Interviewer: The target is holo-[acyl-carrier-protein] synthase from Lachnospiraceae: MILGIGIDTIEIARVLRACERSSHFVERTYTPEEIAQFEGHKVRKASDFAAKEAVAKAFRTGFYQCEPREIEVLRGELEEPYVRLYGKAKKIAKRLGITQIHISITNTKDEVTAFVVATDEKEAALQPLYDE

The starting nanobody, numbered sequentially like the target, is: QVQLVESGGGSVQAGGSLRLSCAASGSISDFIIVGWYRQAPGKQRELVAAITLFLAPEYADFVKGRFTISRDNAKNTVYLQMNSLKPEDTAVYYCKASYDWNPLSESDEDYWGQGTQVTVSS

Folding the sequences together gives this model.
């Protein structure tokens, strides 16, 4: 069953500038693993942020009740995006009965769009959403 | 180090309008949140409105559409347009810049302005 949906579009240059200007923005927004995956893929700074926003919208919380770094966006072996949840974001997902987050990300030269569908399905996940 | 200077406070009659400004000595885009808070005598400081670089503004419930927060990045300034003012809006209004994503958290790294008085008479 679909339990939530979220979409976010963001200008790539604005996120890249925020990352360049403030180590606090980077440290408060991204996990060490996400930062490691930015190597050679600078657009991921913006696409991961858009994905975090789309997830927060699917929770109907925004970043007010959880932090962006608690919504980790990674790439698998085929470069497919997937989400892991920690801390307060994990607690929200459990409360809502969410067990999977399906994500699609696209960009133009200037903007990134992330789309998220949150579900209660268990058998389709190649990457677990959170640790039990 | 960033300094914040509020202006635009003053006295108005109920139903009137004021526009508060918060000018920063550095780039406000270095912060995750810039927000307006208020404190009436004998009361605790409370959130009025907050804005980030990328997200829609957030407002306290008591605002009820009367106030609008906005930013002008070229001027390093954040504004609070206050319409339909009521006597209960009387307070000192403070600007805060923060590296925290939660406008209700407090940190030693937060920067506060000195405040501007808003007085709304019946």
């Amino acid at each position: 069953m679909i339990l939530g949906i979220g979409i976010d579009t963001i200008e790539i240059a604005r996120v890249l500038r925020a990352c360049e200007r403030s180590s606090h923005f980077v440290e408060r927004t991204y996990t060490p693993e996400e930062i490691a995956q930015f190597e050679g893929h600078k657009v991921r700074k913006a696409s991961d942020f858009a994905a975090k926003e789309a997830v927060a919208k699917a929770f109907r919380t925004g970043f007010y009740q959880c932090e962006p770094r608690e919504i980790e966006v990674l790439r698998g072996e085929l470069e497919e995006p997937y989400v892991r949840l920690y801390g307060k974001a994990k607690k929200i997902a459990k409360r809502l009965g969410i067990t999977q987050i399906h994500i699609s990300i696209t960009n133009t030269k200037d903007e990134v769009t992330a789309f998220v569908v949150a579900t209660d399905e268990k058998e389709a996940a190649l990457q677990p959403l959170y640790d039990e | 180090q960033v300094q914040l200077v509020e202006s635009g406070g003053g006295s108005v009659q109920a139903g009137g309008s004021l526009r508060l400004s918060c000018a920063a000595s550095g780039s406000i885009s270095d912060f995750i949140i810039v927000g307006w808070y208020r404190q009436a005598p004998g009361k605790q400081r409370e959130l009025v409105a907050a804005i980030t670089l990328f997200l829609a503004p957030e407002y306290a419930d008591f605002v009820k559409g009367r106030f609008t927060i906005s930013r002008d990045n070229a001027k390093n300034t954040v504004y609070l347009q206050m319409n339909s003012l009521k006597p209960e809006d009387t307070a000192v209004y403070y600007c805060k810049a923060s590296y925290d994503w939660n406008p209700l958290s407090e940190s030693d790294e937060d920067y506060w302005g000195q405040g501007t008085q808003v007085t709304v008479s019946s």

Designer: Every structure and change in binding here is predicted rather than measured.

Interviewer: The first step is D100Y, in the binder's CDR3. Is this variant a poorer binder than the starting design?

Designer: No, it is predicted to be equivalent. D100 forms a salt bridge with the target's R28 but sits near its negatively charged E67. Tyrosine hydrogen-bonds to R28 and rests against it, so the lost attraction may be offset by new contact and less repulsion. The starting design remains the template, the best design so far, on which each step builds.

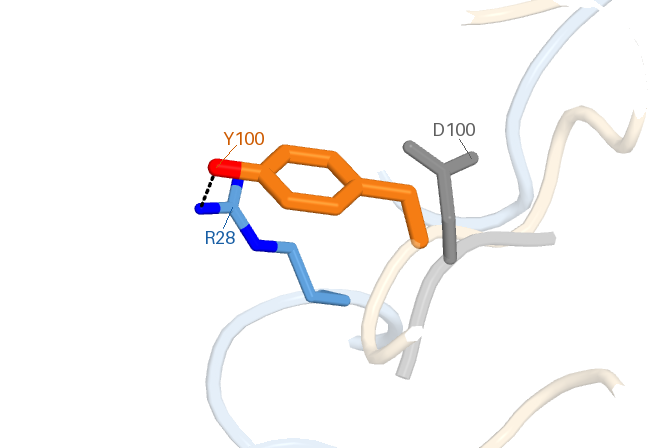
D100Y beside target R28, with the old side chain gray, the new one orange and the target blue. Each close-up shows one of several predicted models, with close polar atoms joined by dashes; a bond that most other predictions lack is treated as absent in the text.

Interviewer: Is binding impaired by E109Y, also in CDR3?

Designer: No, predicted binding is preserved. The glutamate's hydrogen bond to target H24 gives way to tyrosine packing against target R28, and the binder's W101 gains a hydrogen bond to the R28 backbone. It looks like an even exchange, and the template keeps E109.

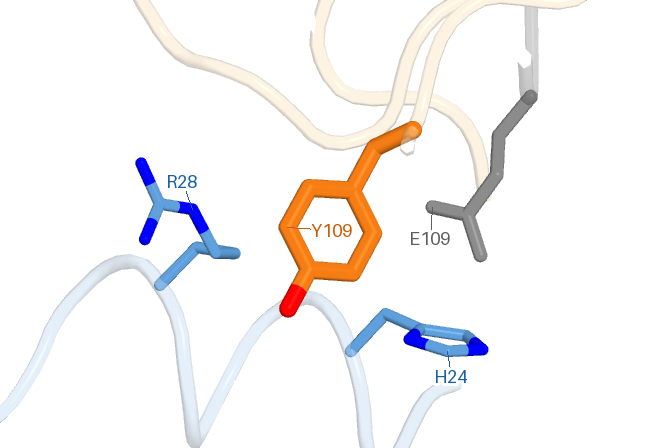
E109Y with the target's H24 and R28.

Interviewer: Does the CDR3 pair Y99F and W101V improve binding, or is it a liability?

Designer: It's a predicted liability, and both are dropped. In the template, Y99 lies against target H24, while W101 touches the target's F25, R28, F49, F63 and P68 and hydrogen-bonds to T29. The variant cannot be placed reliably. Valine probably cannot fill the tryptophan's space, though losing the tyrosine hydroxyl may also matter.

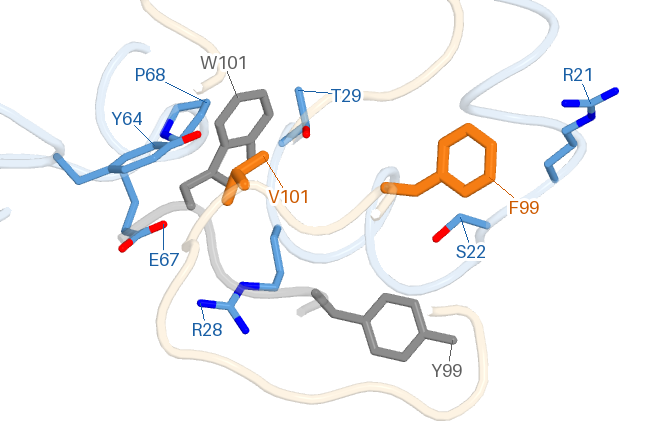
W101V and Y99F, with target residues including R28, T29 and P68.

Interviewer: Is it correct to say that F54M in CDR2, with L104I in CDR3, outperforms the template?

Designer: No, it underperforms in the prediction, so the template stands. F54 sits among the target's I10, R14, V15, F25 and F49, a largely hydrophobic pocket, whereas L104 has no consistent contact. The variant's position is uncertain. Flexible methionine may fill that pocket less well than a flat ring, but the two effects aren't separated.

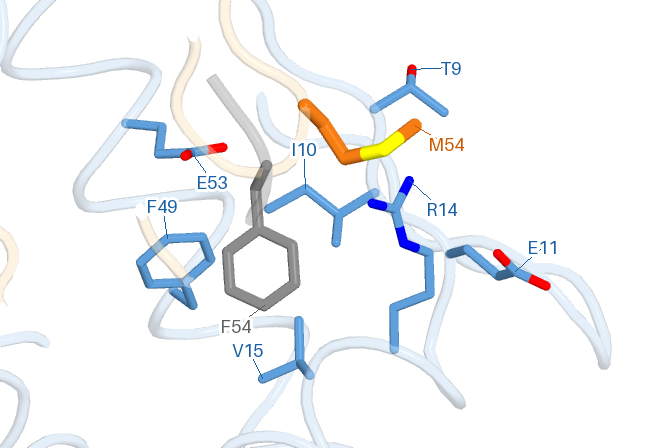
F54M amid target residues including I10, R14, V15 and F49.

Interviewer: Does Y99L alone make the binder stickier?

Designer: No, it is predicted to be far less sticky, and Y99 stays. With leucine replacing the ring that meets target H24, no dependable binding arrangement emerges. That modest contact hardly explains so large a loss, so the tyrosine may also support the shape of CDR3.

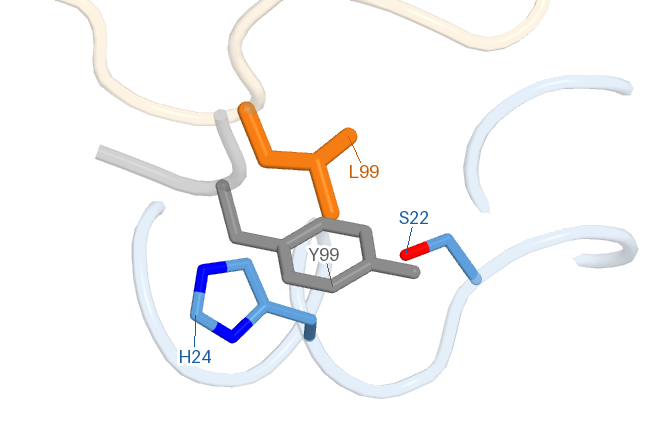
Y99L with the target's S22 and H24.

Interviewer: Do E58K in CDR2 and D100S in CDR3 give a poorer binder?

Designer: No, the modelled binder is better, and it becomes the template. K58 leans on target Y64, as the glutamate does. S100 only grazes target R28, but the binder's E109 takes over the salt bridge, and position 100 no longer puts a negative charge near target E67. The binder's L55 loses its packing against target E53. Improved charge balance is a plausible reason, though neither replacement can take the credit alone.

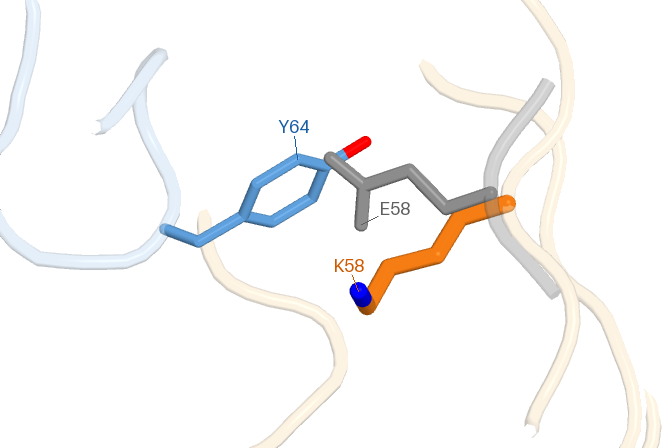
E58K beside target Y64.

Interviewer: Is binding impaired by F54Y together with K58M, both in CDR2?

Designer: Yes, predicted binding is severely impaired, and neither is kept. The template has F54 in its pocket, which here includes target A18, and K58 against target Y64. The variant has no trustworthy placement. Burying a hydroxyl among hydrophobic side chains could be costly, as could removing the lysine's charge.

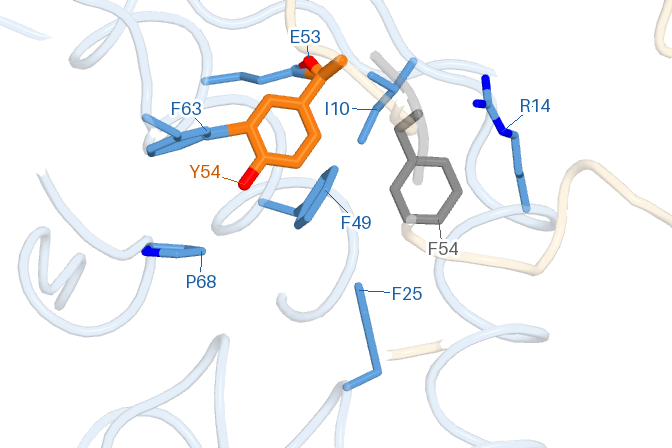
F54Y with target residues including I10, R14, F25 and F49.

Interviewer: Does L55A in CDR2 help binding, or is it a liability?

Designer: Neither; it's computed to be neutral, so L55 stays. In this template, leucine only brushes the target's E53 and F63, and alanine scarcely reaches its R14. Trimming the side chain probably costs little because it contributes little.

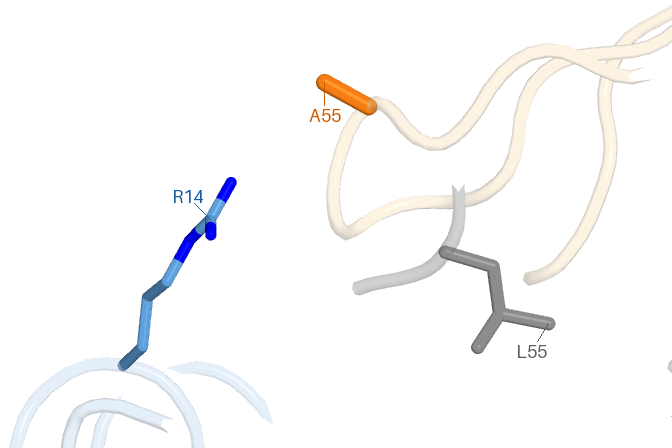
L55A near target R14, with the old binder laid onto the new pose.

Interviewer: Does the CDR3 variant with Y99N and S100T outperform the template?

Designer: No, it is expected to underperform and is set aside. N99 keeps the contact with target H24 and adds a backbone hydrogen bond to target R28, while threonine, like serine, hardly meets R28. These contacts don't account for the decline.

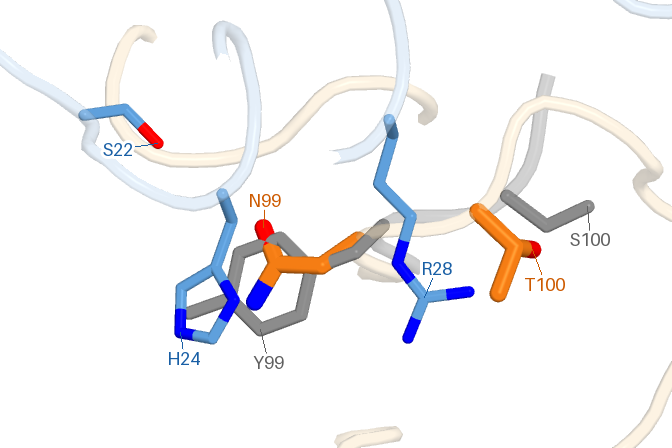
Y99N and S100T with the target's S22, H24 and R28.

Interviewer: Does L55R make the binder stickier?

Designer: Yes, stickier by prediction, and R55 enters the template. Where leucine skims the surface, arginine forms a salt bridge with target E53 and packs against target F63. It seems to suit both neighbours, offering a positive tip to the acid and a long side chain to the ring.

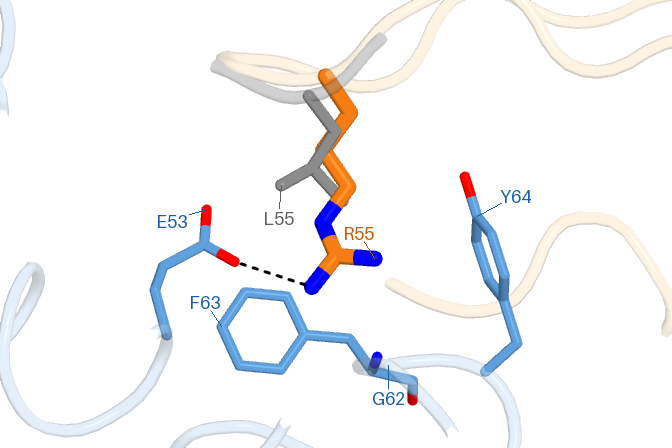
L55R with the target's E53, G62, F63 and Y64.

Interviewer: Is a variant carrying R55Y and Y99S a poorer binder?

Designer: Yes, a much poorer one in the prediction, so the template is unchanged. The replacements remove both the charge that pairs with target E53 and the ring that meets target H24. The new contacts are too uncertain to describe, and either loss could contribute.

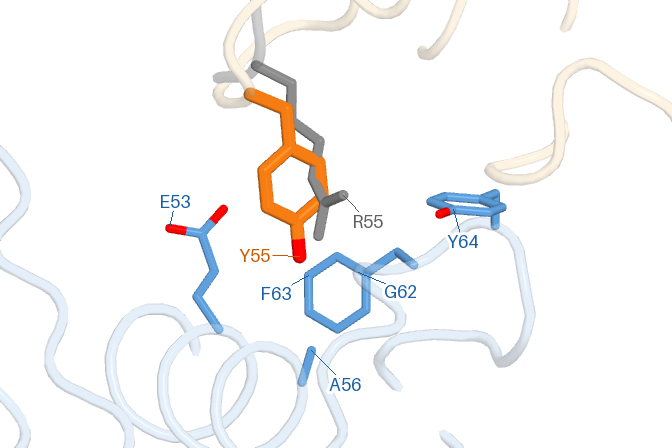
R55Y with target residues including E53, F63 and Y64.

Interviewer: Is binding impaired by R55I on its own?

Designer: Yes, modelled binding is impaired, and R55 is retained. Isoleucine still touches target F63 but cannot form the salt bridge with E53. That suggests hydrophobic contact supplies only part of what arginine offers.

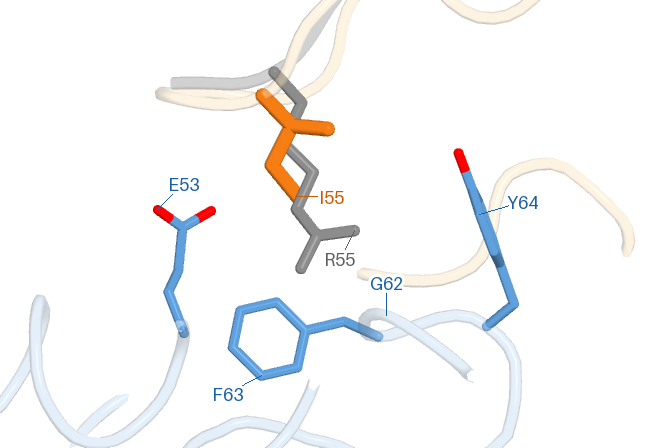
R55I beside the target's E53, G62, F63 and Y64.

Interviewer: Does R55F improve binding, or is it a liability?

Designer: It's a liability for predicted binding, so arginine stays. Phenylalanine lies against both E53 and F63 of the target, yet has no charge to pair with the glutamate. Reaching the same neighbours is apparently insufficient without complementary chemistry.

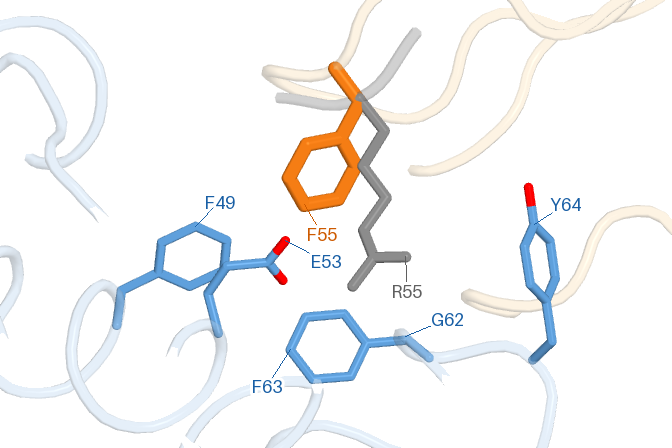
R55F with target residues including F49, E53 and F63.

Interviewer: Would you say that F54E with P103Y, in CDR2 and CDR3, outperforms the template?

Designer: No, it is predicted to fall far short, and both are discarded. Of the target's pocket residues, E54 keeps only F25 and F49, and it brings a negative charge close to target E53. Y103 rests on target Y64 as the proline does, while the binder's R55 shifts its packing from F63 to E53. An acid in a hydrophobic pocket is the likelier cause, though replacing proline could also disturb the loop.

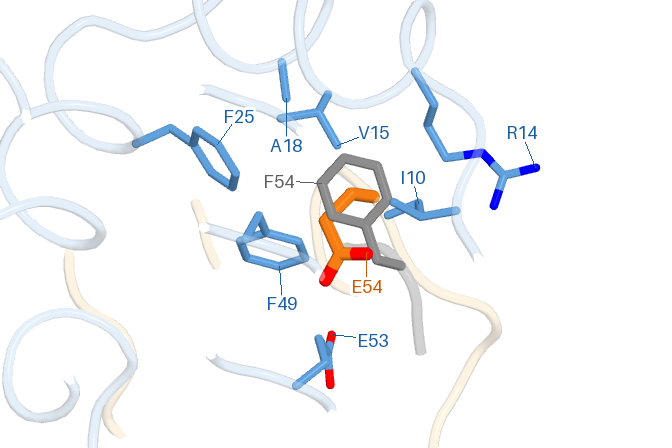
F54E among the target's I10, R14, V15, A18, F25, F49 and E53.

Interviewer: Does L104F in CDR3 make the binder stickier?

Designer: Yes, it is computed to be stickier, and F104 joins the template. Leucine has no lasting contact, whereas phenylalanine reaches target Y64, plausibly gaining from packing one aromatic ring against another. The binder's R55 also settles against Y64, and its W101 against target T29.

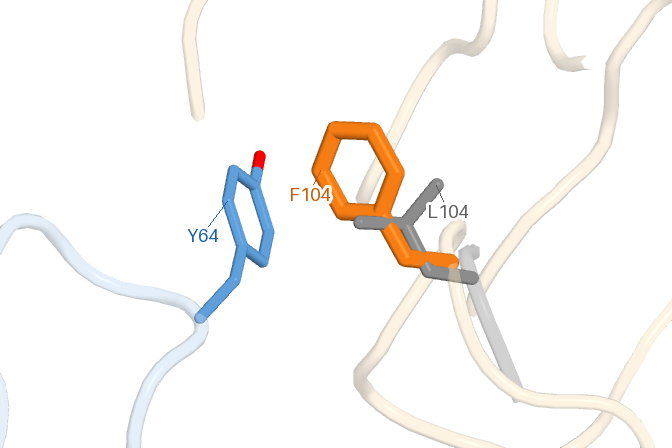
L104F beside target Y64.

Interviewer: Do F54Y and W101N together give a poorer binder?

Designer: Yes, far poorer by prediction, and neither is carried forward. In the template, F54 fills its pocket, while W101 contacts the target's F25, R28, T29, F49 and P68, with hydrogen bonds to T29 and the R28 backbone. The variant finds no convincing fit. Making both positions more polar, and one much smaller, probably undermines the hydrophobic centre of the interface.

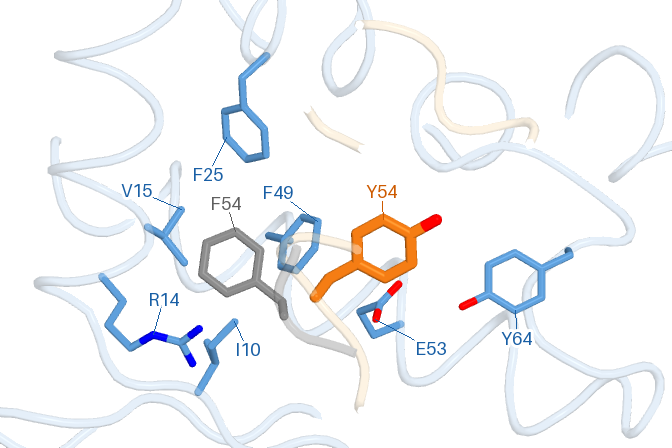
F54Y, with the variant laid onto the earlier design's pose, near target residues including I10, F25 and F49.

Interviewer: Is binding impaired by T52V and L53K in CDR2?

Designer: Not at all; predicted binding is enhanced, and both enter the template. V52 gives up threonine's hydrogen bond to target Y64 but stays against the ring. K53 keeps leucine's contact with target F25 and extends to A18. In the binder's CDR1, S27 gains a hydrogen bond to target R21, and D30 packs against R21 and forms a salt bridge with it. W101 loses its hydrogen bond to the target's R28 backbone. The benefit may come partly from this wider adjustment, and it can't be assigned to either replacement.

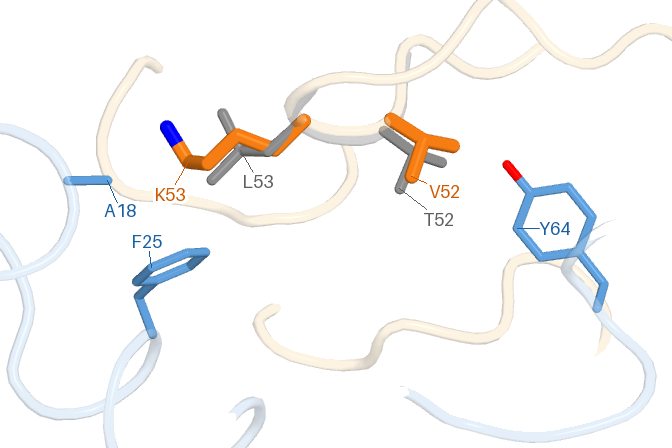
L53K and T52V with the target's A18, F25 and Y64.

Interviewer: Which design is the best overall?

Designer: The one carrying T52V, L53K, L55R, E58K, D100S and L104F. It is predicted to bind far better than the start, with a confidently modelled interface: QVQLVESGGGSVQAGGSLRLSCAASGSISDFIIVGWYRQAPGKQRELVAAIVKFRAPKYADFVKGRFTISRDNAKNTVYLQMNSLKPEDTAVYYCKASYSWNPFSESDEDYWGQGTQVTVSS

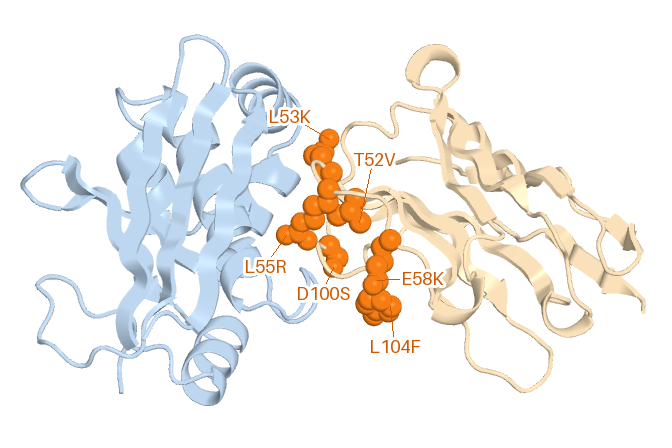
The final complex, with the target pale blue, the binder pale orange and the side chains that differ from the start as orange spheres.

Interviewer: What does this target want from a binder?

Designer: The predictions favor an aromatic core, with the binder's F54 and W101 covering the target's F25 and F49, and Y99 beside target H24. Around it, they favor arginine at 55 to pair with target E53, and phenylalanine at 104 to join V52, R55, K58 and P103 around target Y64. V52 with K53, and K58 with S100, are favored as pairs, while the binder's polar S27 and acidic D30 engage target R21.

They disfavor uncharged replacements for R55 and leucine at 99. Every variant that alters F54, Y99 or W101 has weaker predicted binding, although mostly alongside another replacement. The cautious reading is to keep those rings, and especially to avoid polar or charged groups at 54 and small side chains at 101.